How does an antibody grip a surface that mixes greasy, polar and charged groups? This site, on a transcriptional regulator from the Terrabacteria group, sets methionines and a tyrosine among amides, acids and bases on helices, strands and loops. A binder must cover the nonpolar parts while finding partners for the polar groups it buries.

Target: MKKVEAIIRPQMLTNTINGLNDIGVTAFTVTQVVGRGQQVDGSGVYRGRNYKVNLHPKVKMEIIVSNFMVERVIETVMNTAYTGEAGDGKIFVYPVMEAYNIRTKQIDTTITELAEDGVE

Starting antibody Fv: VH: QVQLQQSGPGLVKPSQTLSLTCGISGDSINSTNTAWNWLRQSPSRGLEWLGRTYYEDSWRNDYAVSMKSRITINPDTSRNQFSLQLNSVTPEDTAVYYCARRTTVETEDGETVEDVWGRGTLVTVSS VL: QSVLTQPPSASGTPGQRVTISCSGSSSYFGSYAVNWYQQVPGKPPKLLIYYNDGRPSGVSDRFSGSKSGTSASLAISGLQSEDEADYYCEAAAYKLNERVFGGGTKLTVL

In silico complex, binder last:
Amino acid sequence: MKKVEAIIRPQMLTNTINGLNDIGVTAFTVTQVVGRGQQVDGSGVYRGRNYKVNLHPKVKMEIIVSNFMVERVIETVMNTAYTGEAGDGKIFVYPVMEAYNIRTKQIDTTITELAEDGVE
Amino acid sequence: QVQLQQSGPGLVKPSQTLSLTCGISGDSINSTNTAWNWLRQSPSRGLEWLGRTYYEDSWRNDYAVSMKSRITINPDTSRNQFSLQLNSVTPEDTAVYYCARRTTVETEDGETVEDVWGRGTLVTVSS
Amino acid sequence: QSVLTQPPSASGTPGQRVTISCSGSSSYFGSYAVNWYQQVPGKPPKLLIYYNDGRPSGVSDRFSGSKSGTSASLAISGLQSEDEADYYCEAAAYKLNERVFGGGTKLTVL
Repeated sequence: MKKVEAIIRPQMLTNTINGLNDIGVTAFTVTQVVGRGQQVDGSGVYRGRNYKVNLHPKVKMEIIVSNFMVERVIETVMNTAYTGEAGDGKIFVYPVMEAYNIRTKQIDTTITELAEDGVE
Repeated sequence: QVQLQQSGPGLVKPSQTLSLTCGISGDSINSTNTAWNWLRQSPSRGLEWLGRTYYEDSWRNDYAVSMKSRITINPDTSRNQFSLQLNSVTPEDTAVYYCARRTTVETEDGETVEDVWGRGTLVTVSS
Repeated sequence: QSVLTQPPSASGTPGQRVTISCSGSSSYFGSYAVNWYQQVPGKPPKLLIYYNDGRPSGVSDRFSGSKSGTSASLAISGLQSEDEADYYCEAAAYKLNERVFGGGTKLTVL
């Protein structure tokens, strides 16, 4: 099981949600964040006033899926969040060791199958 | 206010190189969140994107697949301009050529997209 | 390599609403961000709509964009004589790493 973390433009969130729904991925979390890329126009006197912090609104999506779905999720997010312009964002992939359902108190058994292909 | 001034020859012979330059006023070519595009428009092929140059960790180029073998777009930071070179032209390359600036603009309500286009340069490829 | 299809012409009367469609040839179109442009004869294209439904500063709210499945639409409400122009859709095609334009729609105001 992996966590796919996508940092994308807020304007592309609806498009990305629709794309994920179309491939049967309907469970994820969304967090409003701010981010900084490489900037040359962050100016003003830092000892004076008028210091402009060049942080841009972004959306962080966290999508936990089986290993079989990871490539398809990445491709979907790439297609739906892409504009070709600066600030399109990034995708990070993390391993998930264990997951628990709070209501049922059960361990997600699909996680125990994740390491079969030589991931240690 | 950002303005783009295009220059270059309006007539090019077949098999030669088409060269155009786009001068930038009111903005720096080094501006972040900005891409510098070349496009063209002809009656037979309509509106076509040719490619762009932009800075992200380094200068990068993206070219239309159909143009990759013939096109070069170069930034010139010292002159605050960017160029188009299209090699081995044929009469099918006859078009009005545009340069365009696309940028993401930060506002209090989020980001918005702005375009600035040059006026266009007719380039005729003929013997 | 997707081809964007627009009707070659559209028409309406002043005060009415007109819609211009844009469709792609494949299922990839449902994923792509779509932009719209107005071109008045003798002038360069002007961006009207970005990323399916965003409006640049200075563009009238009579212009709106939408996208559903395999089709994108530009709607012009309260049609005015100065809206007579050519209209283009464009998609940011991730798989091609390029921008792809539709063939354009000539809007006539009757």

H: and L: mark the binder's heavy and light chains, each numbered sequentially, and unprefixed residues belong to the target. Every structure and outcome here is computed, and nothing comes from an assay. The starting design is our first lead.

## Tryptophan in CDR-L1

Which binds more strongly, L:Ala33→Trp or the current lead?

Prediction: the lead. The alanine rests against Met12, on a target helix. With tryptophan, no reliable binding arrangement emerges, suggesting too little room for an indole ring.

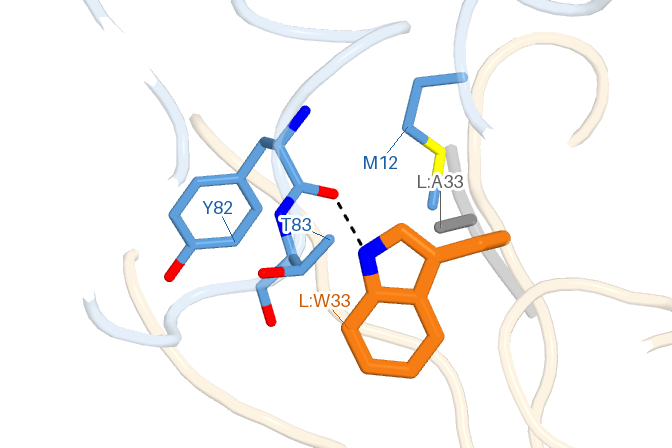
L:Ala33→Trp near Met12, Tyr82 and Thr83, with the old side chain gray, the new one orange and target residues blue. Dashes in these pictures mark polar contacts in a single prediction; the description keeps to bonds found in a majority of the models.

## Tryptophan in CDR-H3

Can we order H:Glu111→Trp without worrying about losing binding?

Prediction: no, binding likely drops. The glutamate forms a salt bridge with Arg9 and a hydrogen bond to Gln11 through its own backbone. The variant cannot be placed with confidence, plausibly because tryptophan removes the charge pairing while adding bulk.

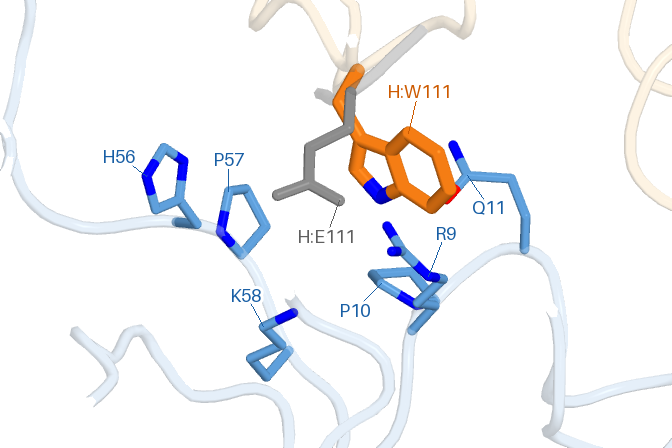
H:Glu111→Trp with Arg9, Gln11 and His56.

## Leucine in CDR-L1

True or false: L:Ala33→Leu favors binding relative to the current lead.

Prediction: false, it disfavors binding. Leucine should suit Met12 chemically, yet the modelled complex again becomes uncertain. Since both larger residues lose to alanine, space is the likely constraint.

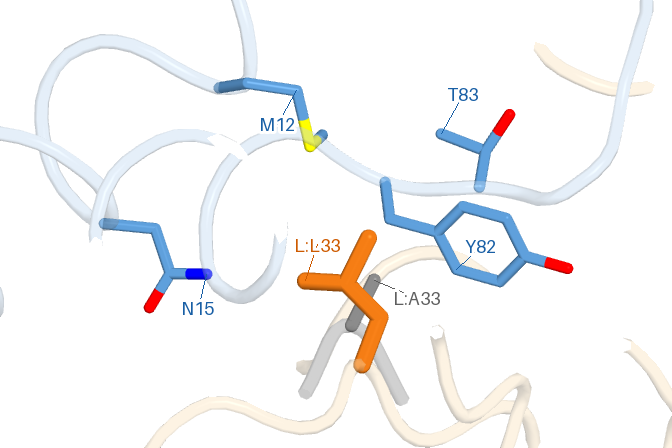
L:Ala33→Leu with Met12, Asn15, Tyr82 and Thr83.

## Threonine in CDR-H2

Is H:Arg52→Thr enhancing, neutral or detrimental for affinity?

Prediction: detrimental. Arginine hydrogen-bonds to Tyr82 and the backbone of Gly84, and lies against that glycine. Threonine yields no dependable complex and is probably too short to reach this target loop.

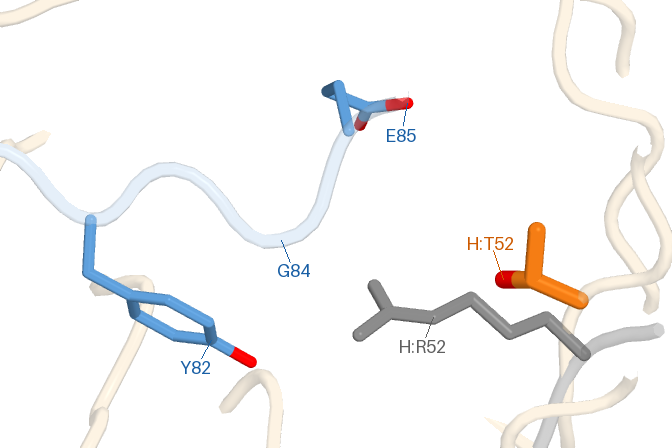
H:Arg52→Thr with Tyr82, Gly84 and Glu85.

## Isoleucine in CDR-L2

Would L:Tyr51→Ile be a step backward?

Prediction: no, more like standing still. Isoleucine keeps the tyrosine's packing on Met12 and Thr83 and adds Gln11, so an aromatic ring seems dispensable. Elsewhere, L:Arg99 gains a salt bridge with Glu85, while H:Arg52 and L:Asn97 lose their hydrogen bonds to Tyr82. We keep the tyrosine.

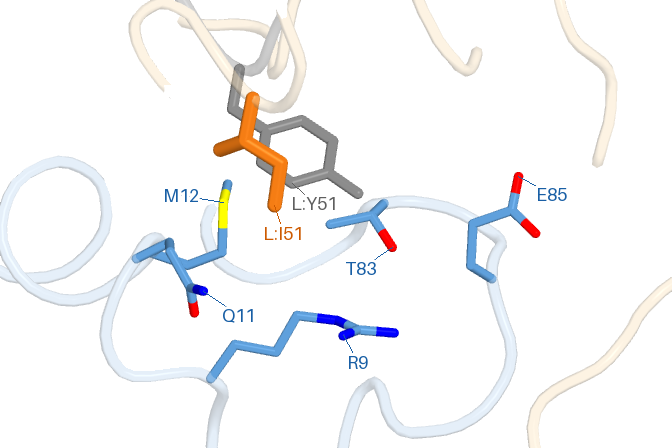
L:Tyr51→Ile with Gln11, Met12 and Thr83.

## Threonine in CDR-L3

How does L:Tyr94→Thr rank against the current lead?

Prediction: the lead binds more strongly. The tyrosine lies across Met78, Asn79 and Tyr82, where a helix gives way to a loop. Threonine leaves the binder's placement unresolved, so we cannot tell whether lost surface or its branched shape is responsible.

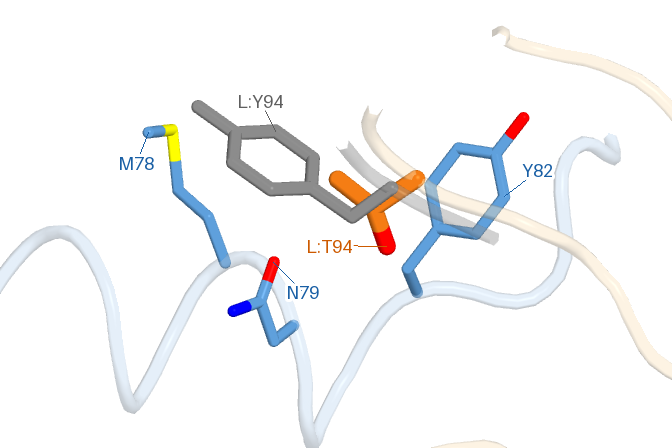
L:Tyr94→Thr with Met78, Asn79 and Tyr82.

## Valine in CDR-L3

Is L:Ala93→Val safe to order?

Prediction: yes, binding should improve. Both alanine and valine only graze Tyr82, so the contacts do not explain the gain. Valine may steady the binder's own loop. This variant becomes the current lead.

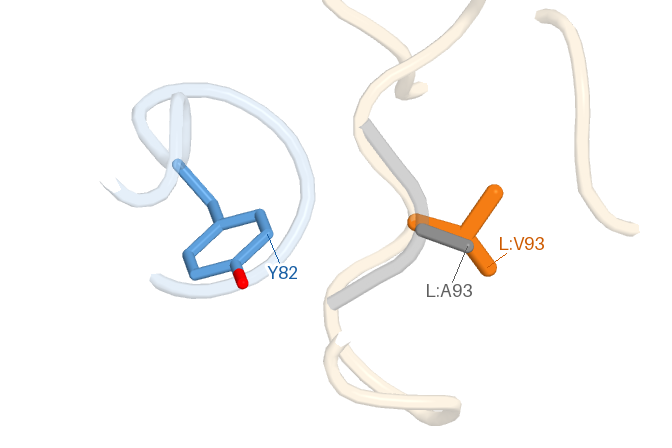
L:Ala93→Val beside Tyr82.

## Tyrosine in CDR-H3

True or false: H:Glu106→Tyr strengthens binding.

Prediction: true. Glutamate both hydrogen-bonds to and packs against His56, on a target strand. Tyrosine keeps only the packing, but its broad ring may cover the histidine better. Meanwhile L:Tyr50 comes to rest on Gln11, and H:Arg102 loses its salt bridge with Glu85. The mutation joins L:Val93 in the lead.

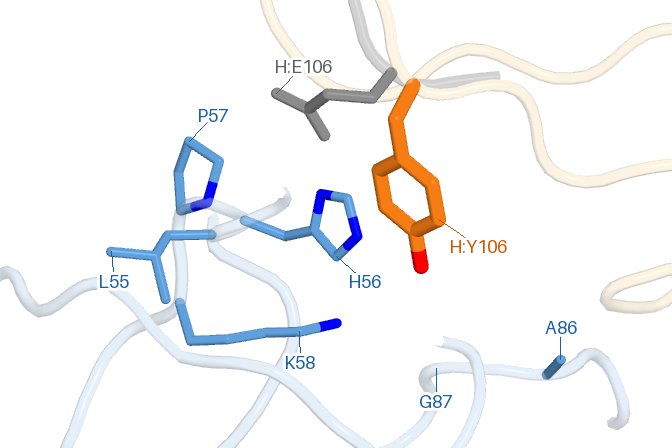
H:Glu106→Tyr with His56, Lys58 and Ala86.

## Histidine in CDR-L3

How would you classify the effect of L:Lys95→His on affinity?

Prediction: neutral. Although the lysine pairs with Glu75 in the starting design, it merely brushes Glu75 and Asn79 in the current lead. Histidine packs against Asn79 and hydrogen-bonds to it, perhaps gaining little over what water already offers that amide. Lysine stays.

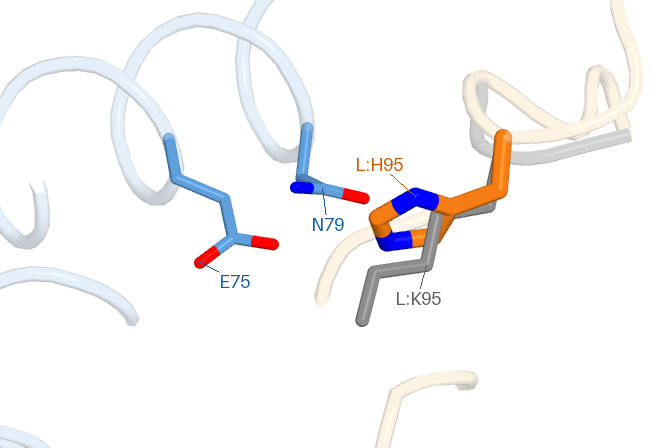
L:Lys95→His with Glu75 and Asn79.

## Histidine in CDR-L2

Does L:Tyr51→His set this binder back?

Prediction: yes, binding worsens. Histidine retains the tyrosine's packing on Arg9, Gln11, Met12 and Thr83 and its backbone hydrogen bond to Gln11. It even adds a hydrogen bond to Gln11, and the H:Arg102 bridge to Glu85 returns. Why the loss? Since isoleucine was tolerated in an earlier lead, burying a more polar side chain against Met12 may be the cost.

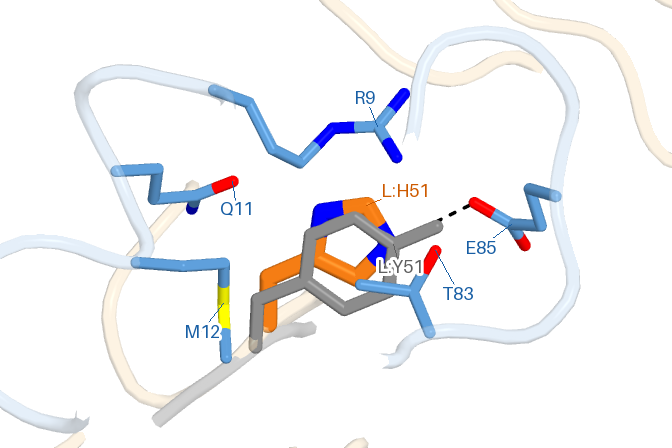
L:Tyr51→His with Arg9, Gln11, Met12 and Thr83.

## Serine in CDR-L3

Which is the stronger binder, L:Tyr94→Ser or the current lead?

Prediction: neither, they look equivalent. Serine gives up the packing on Met78 but hydrogen-bonds to its backbone and to Asn79, still touching Asn79 and Tyr82. L:Tyr32 gains contact with Asn79, while L:Tyr51 leaves Arg9 and L:Lys67 loses its hydrogen bond to Asn15.

Small size alone therefore seems unlikely to explain threonine's result. Its extra methyl may interfere, though it was tried in a different lead. Tyrosine remains.

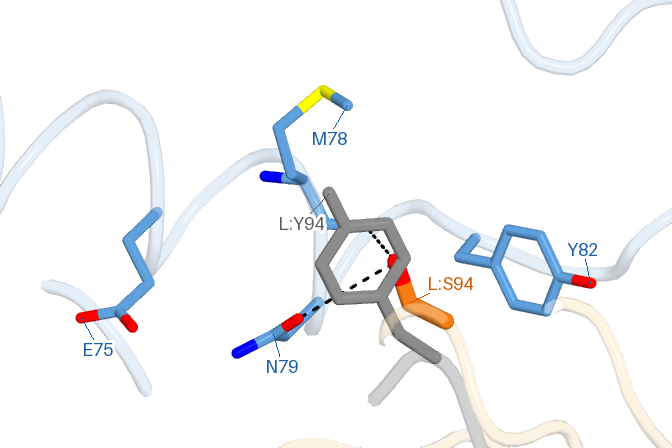
L:Tyr94→Ser with Met78, Asn79 and Tyr82.

## Phenylalanine in CDR-L3

Could we order L:Tyr94→Phe without risking binding?

Prediction: yes, binding should hold steady. Phenylalanine covers Met78, Asn79 and Tyr82 just as tyrosine does, implying that the tyrosine's hydroxyl contributes little. The lead is unchanged.

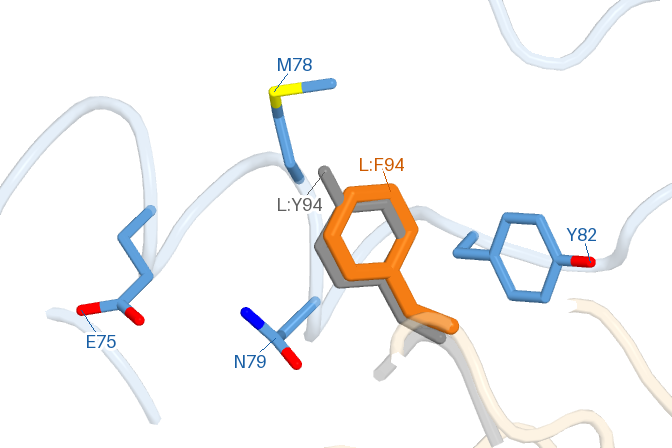
L:Tyr94→Phe with Met78, Asn79 and Tyr82.

## Glycine in CDR-H3

True or false: H:Tyr106→Gly helps binding.

Prediction: false, it weakens binding. With the ring gone from His56, glycine only skims that residue and the target's Tyr51 and Val53. The binder shifts, and L:Tyr50 and L:Tyr51 lose their backbone hydrogen bonds to Gln11. Gains elsewhere, including a hydrogen bond from H:Glu111 to His56, do not compensate. Lost packing and a floppier loop could both contribute.

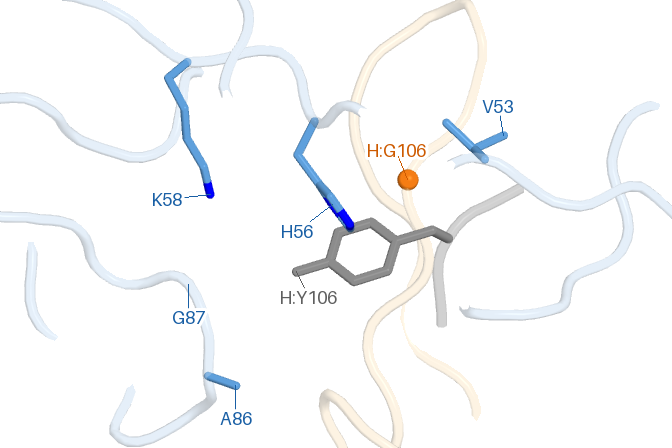
H:Tyr106→Gly with Val53, His56 and Lys58.

## Aspartate in CDR-L1

Is L:Gly30→Asp enhancing, neutral or detrimental?

Prediction: neutral for affinity. Glycine makes only glancing contact with Asn15, while aspartate brings a negative charge near Asp22. Water may screen the repulsion at this apparent edge of the interface. We retain glycine.

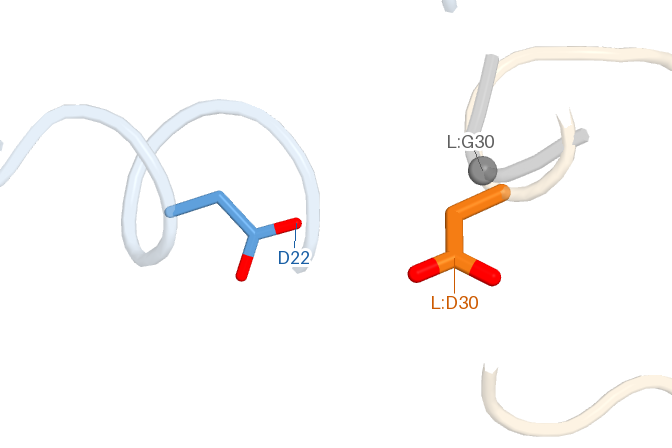
L:Gly30→Asp near Asp22.

## Arginine in CDR-L3

Would L:Ala92→Arg be a step backward for binding?

Prediction: no, a step forward. Arginine preserves alanine's packing on Tyr82 and Thr83, then adds a hydrogen bond to the Thr83 backbone and a salt bridge with Glu85. Its long stem and charged tip appear well matched to this loop, outweighing the lost contact between L:Tyr51 and Arg9. This variant becomes the current lead.

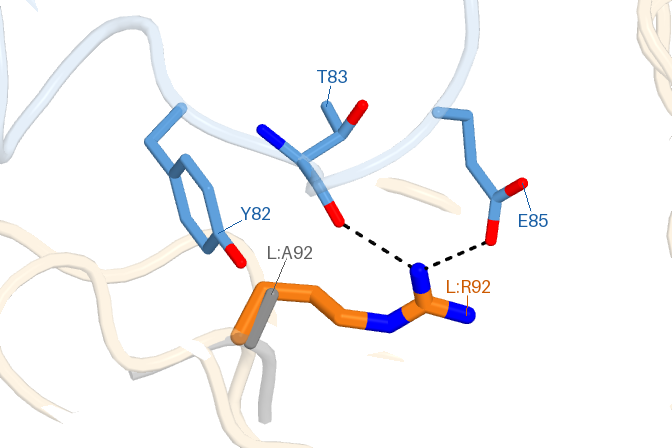
L:Ala92→Arg with Tyr82, Thr83 and Glu85.

## Serine in CDR-H3

Where does H:Thr112→Ser stand against the current lead?

Prediction: the lead binds far more strongly. Neither residue has a lasting contact with the target, so the effect seems indirect. L:Tyr50 and L:Tyr51 lose their backbone hydrogen bonds to Gln11, H:Arg52 trades packing on Gly84 for a salt bridge with Glu85, and L:Tyr51 regains Arg9. Threonine's methyl may help shape CDR-H3, although the contacts leave the size of the drop unexplained.

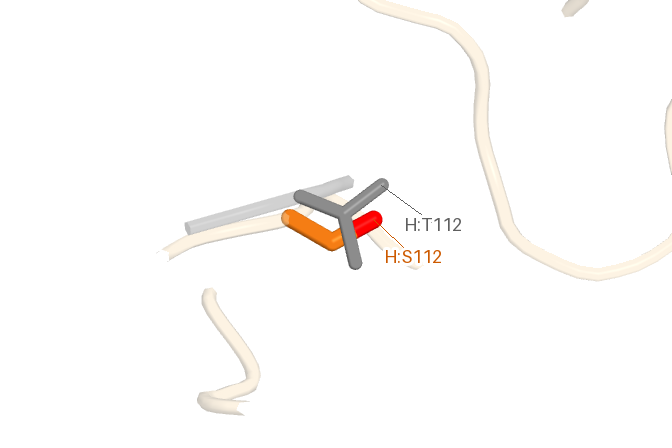
H:Thr112→Ser, with no target residue close enough to be drawn.

## What the target asks of a binder

The best design carries L:Ala93→Val, H:Glu106→Tyr and L:Ala92→Arg. It is predicted to bind far better than the start, with moderate confidence in the modelled interface.

Final design: VH: QVQLQQSGPGLVKPSQTLSLTCGISGDSINSTNTAWNWLRQSPSRGLEWLGRTYYEDSWRNDYAVSMKSRITINPDTSRNQFSLQLNSVTPEDTAVYYCARRTTVYTEDGETVEDVWGRGTLVTVSS VL: QSVLTQPPSASGTPGQRVTISCSGSSSYFGSYAVNWYQQVPGKPPKLLIYYNDGRPSGVSDRFSGSKSGTSASLAISGLQSEDEADYYCEARVYKLNERVFGGGTKLTVL

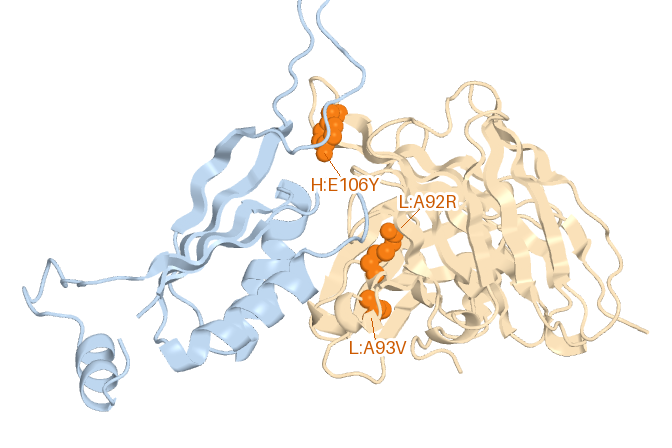
The whole final complex, target pale blue and binder pale orange, with side chains that differ from the start as orange spheres.

Along the loop from Tyr82 to Glu85, the predictions favor long, positively charged hydrogen-bond donors, as in H:Arg52 and L:Arg92. Opposite Arg9 they favor the acidic H:Glu111, and against His56 the ring of H:Tyr106.

Beside Met12, they favor a small residue at L:33 and a largely hydrophobic one, tyrosine or isoleucine, at L:51. Near Met78 and Asn79, L:94 can use either an aromatic ring or serine's hydrogen bonds. L:Val93 and H:Thr112 are preferred despite little or no target contact, perhaps because they support their loops, while L:30 and L:95 tolerate the changes tried.

The predictions argue against bulk at L:33, tryptophan at H:111, histidine at L:51, threonine at H:52 or L:94, glycine at H:106 and serine at H:112. They also favor preserving the backbone hydrogen bonds from L:Tyr50 and L:Tyr51 to Gln11, whose loss accompanies weaker computed binding.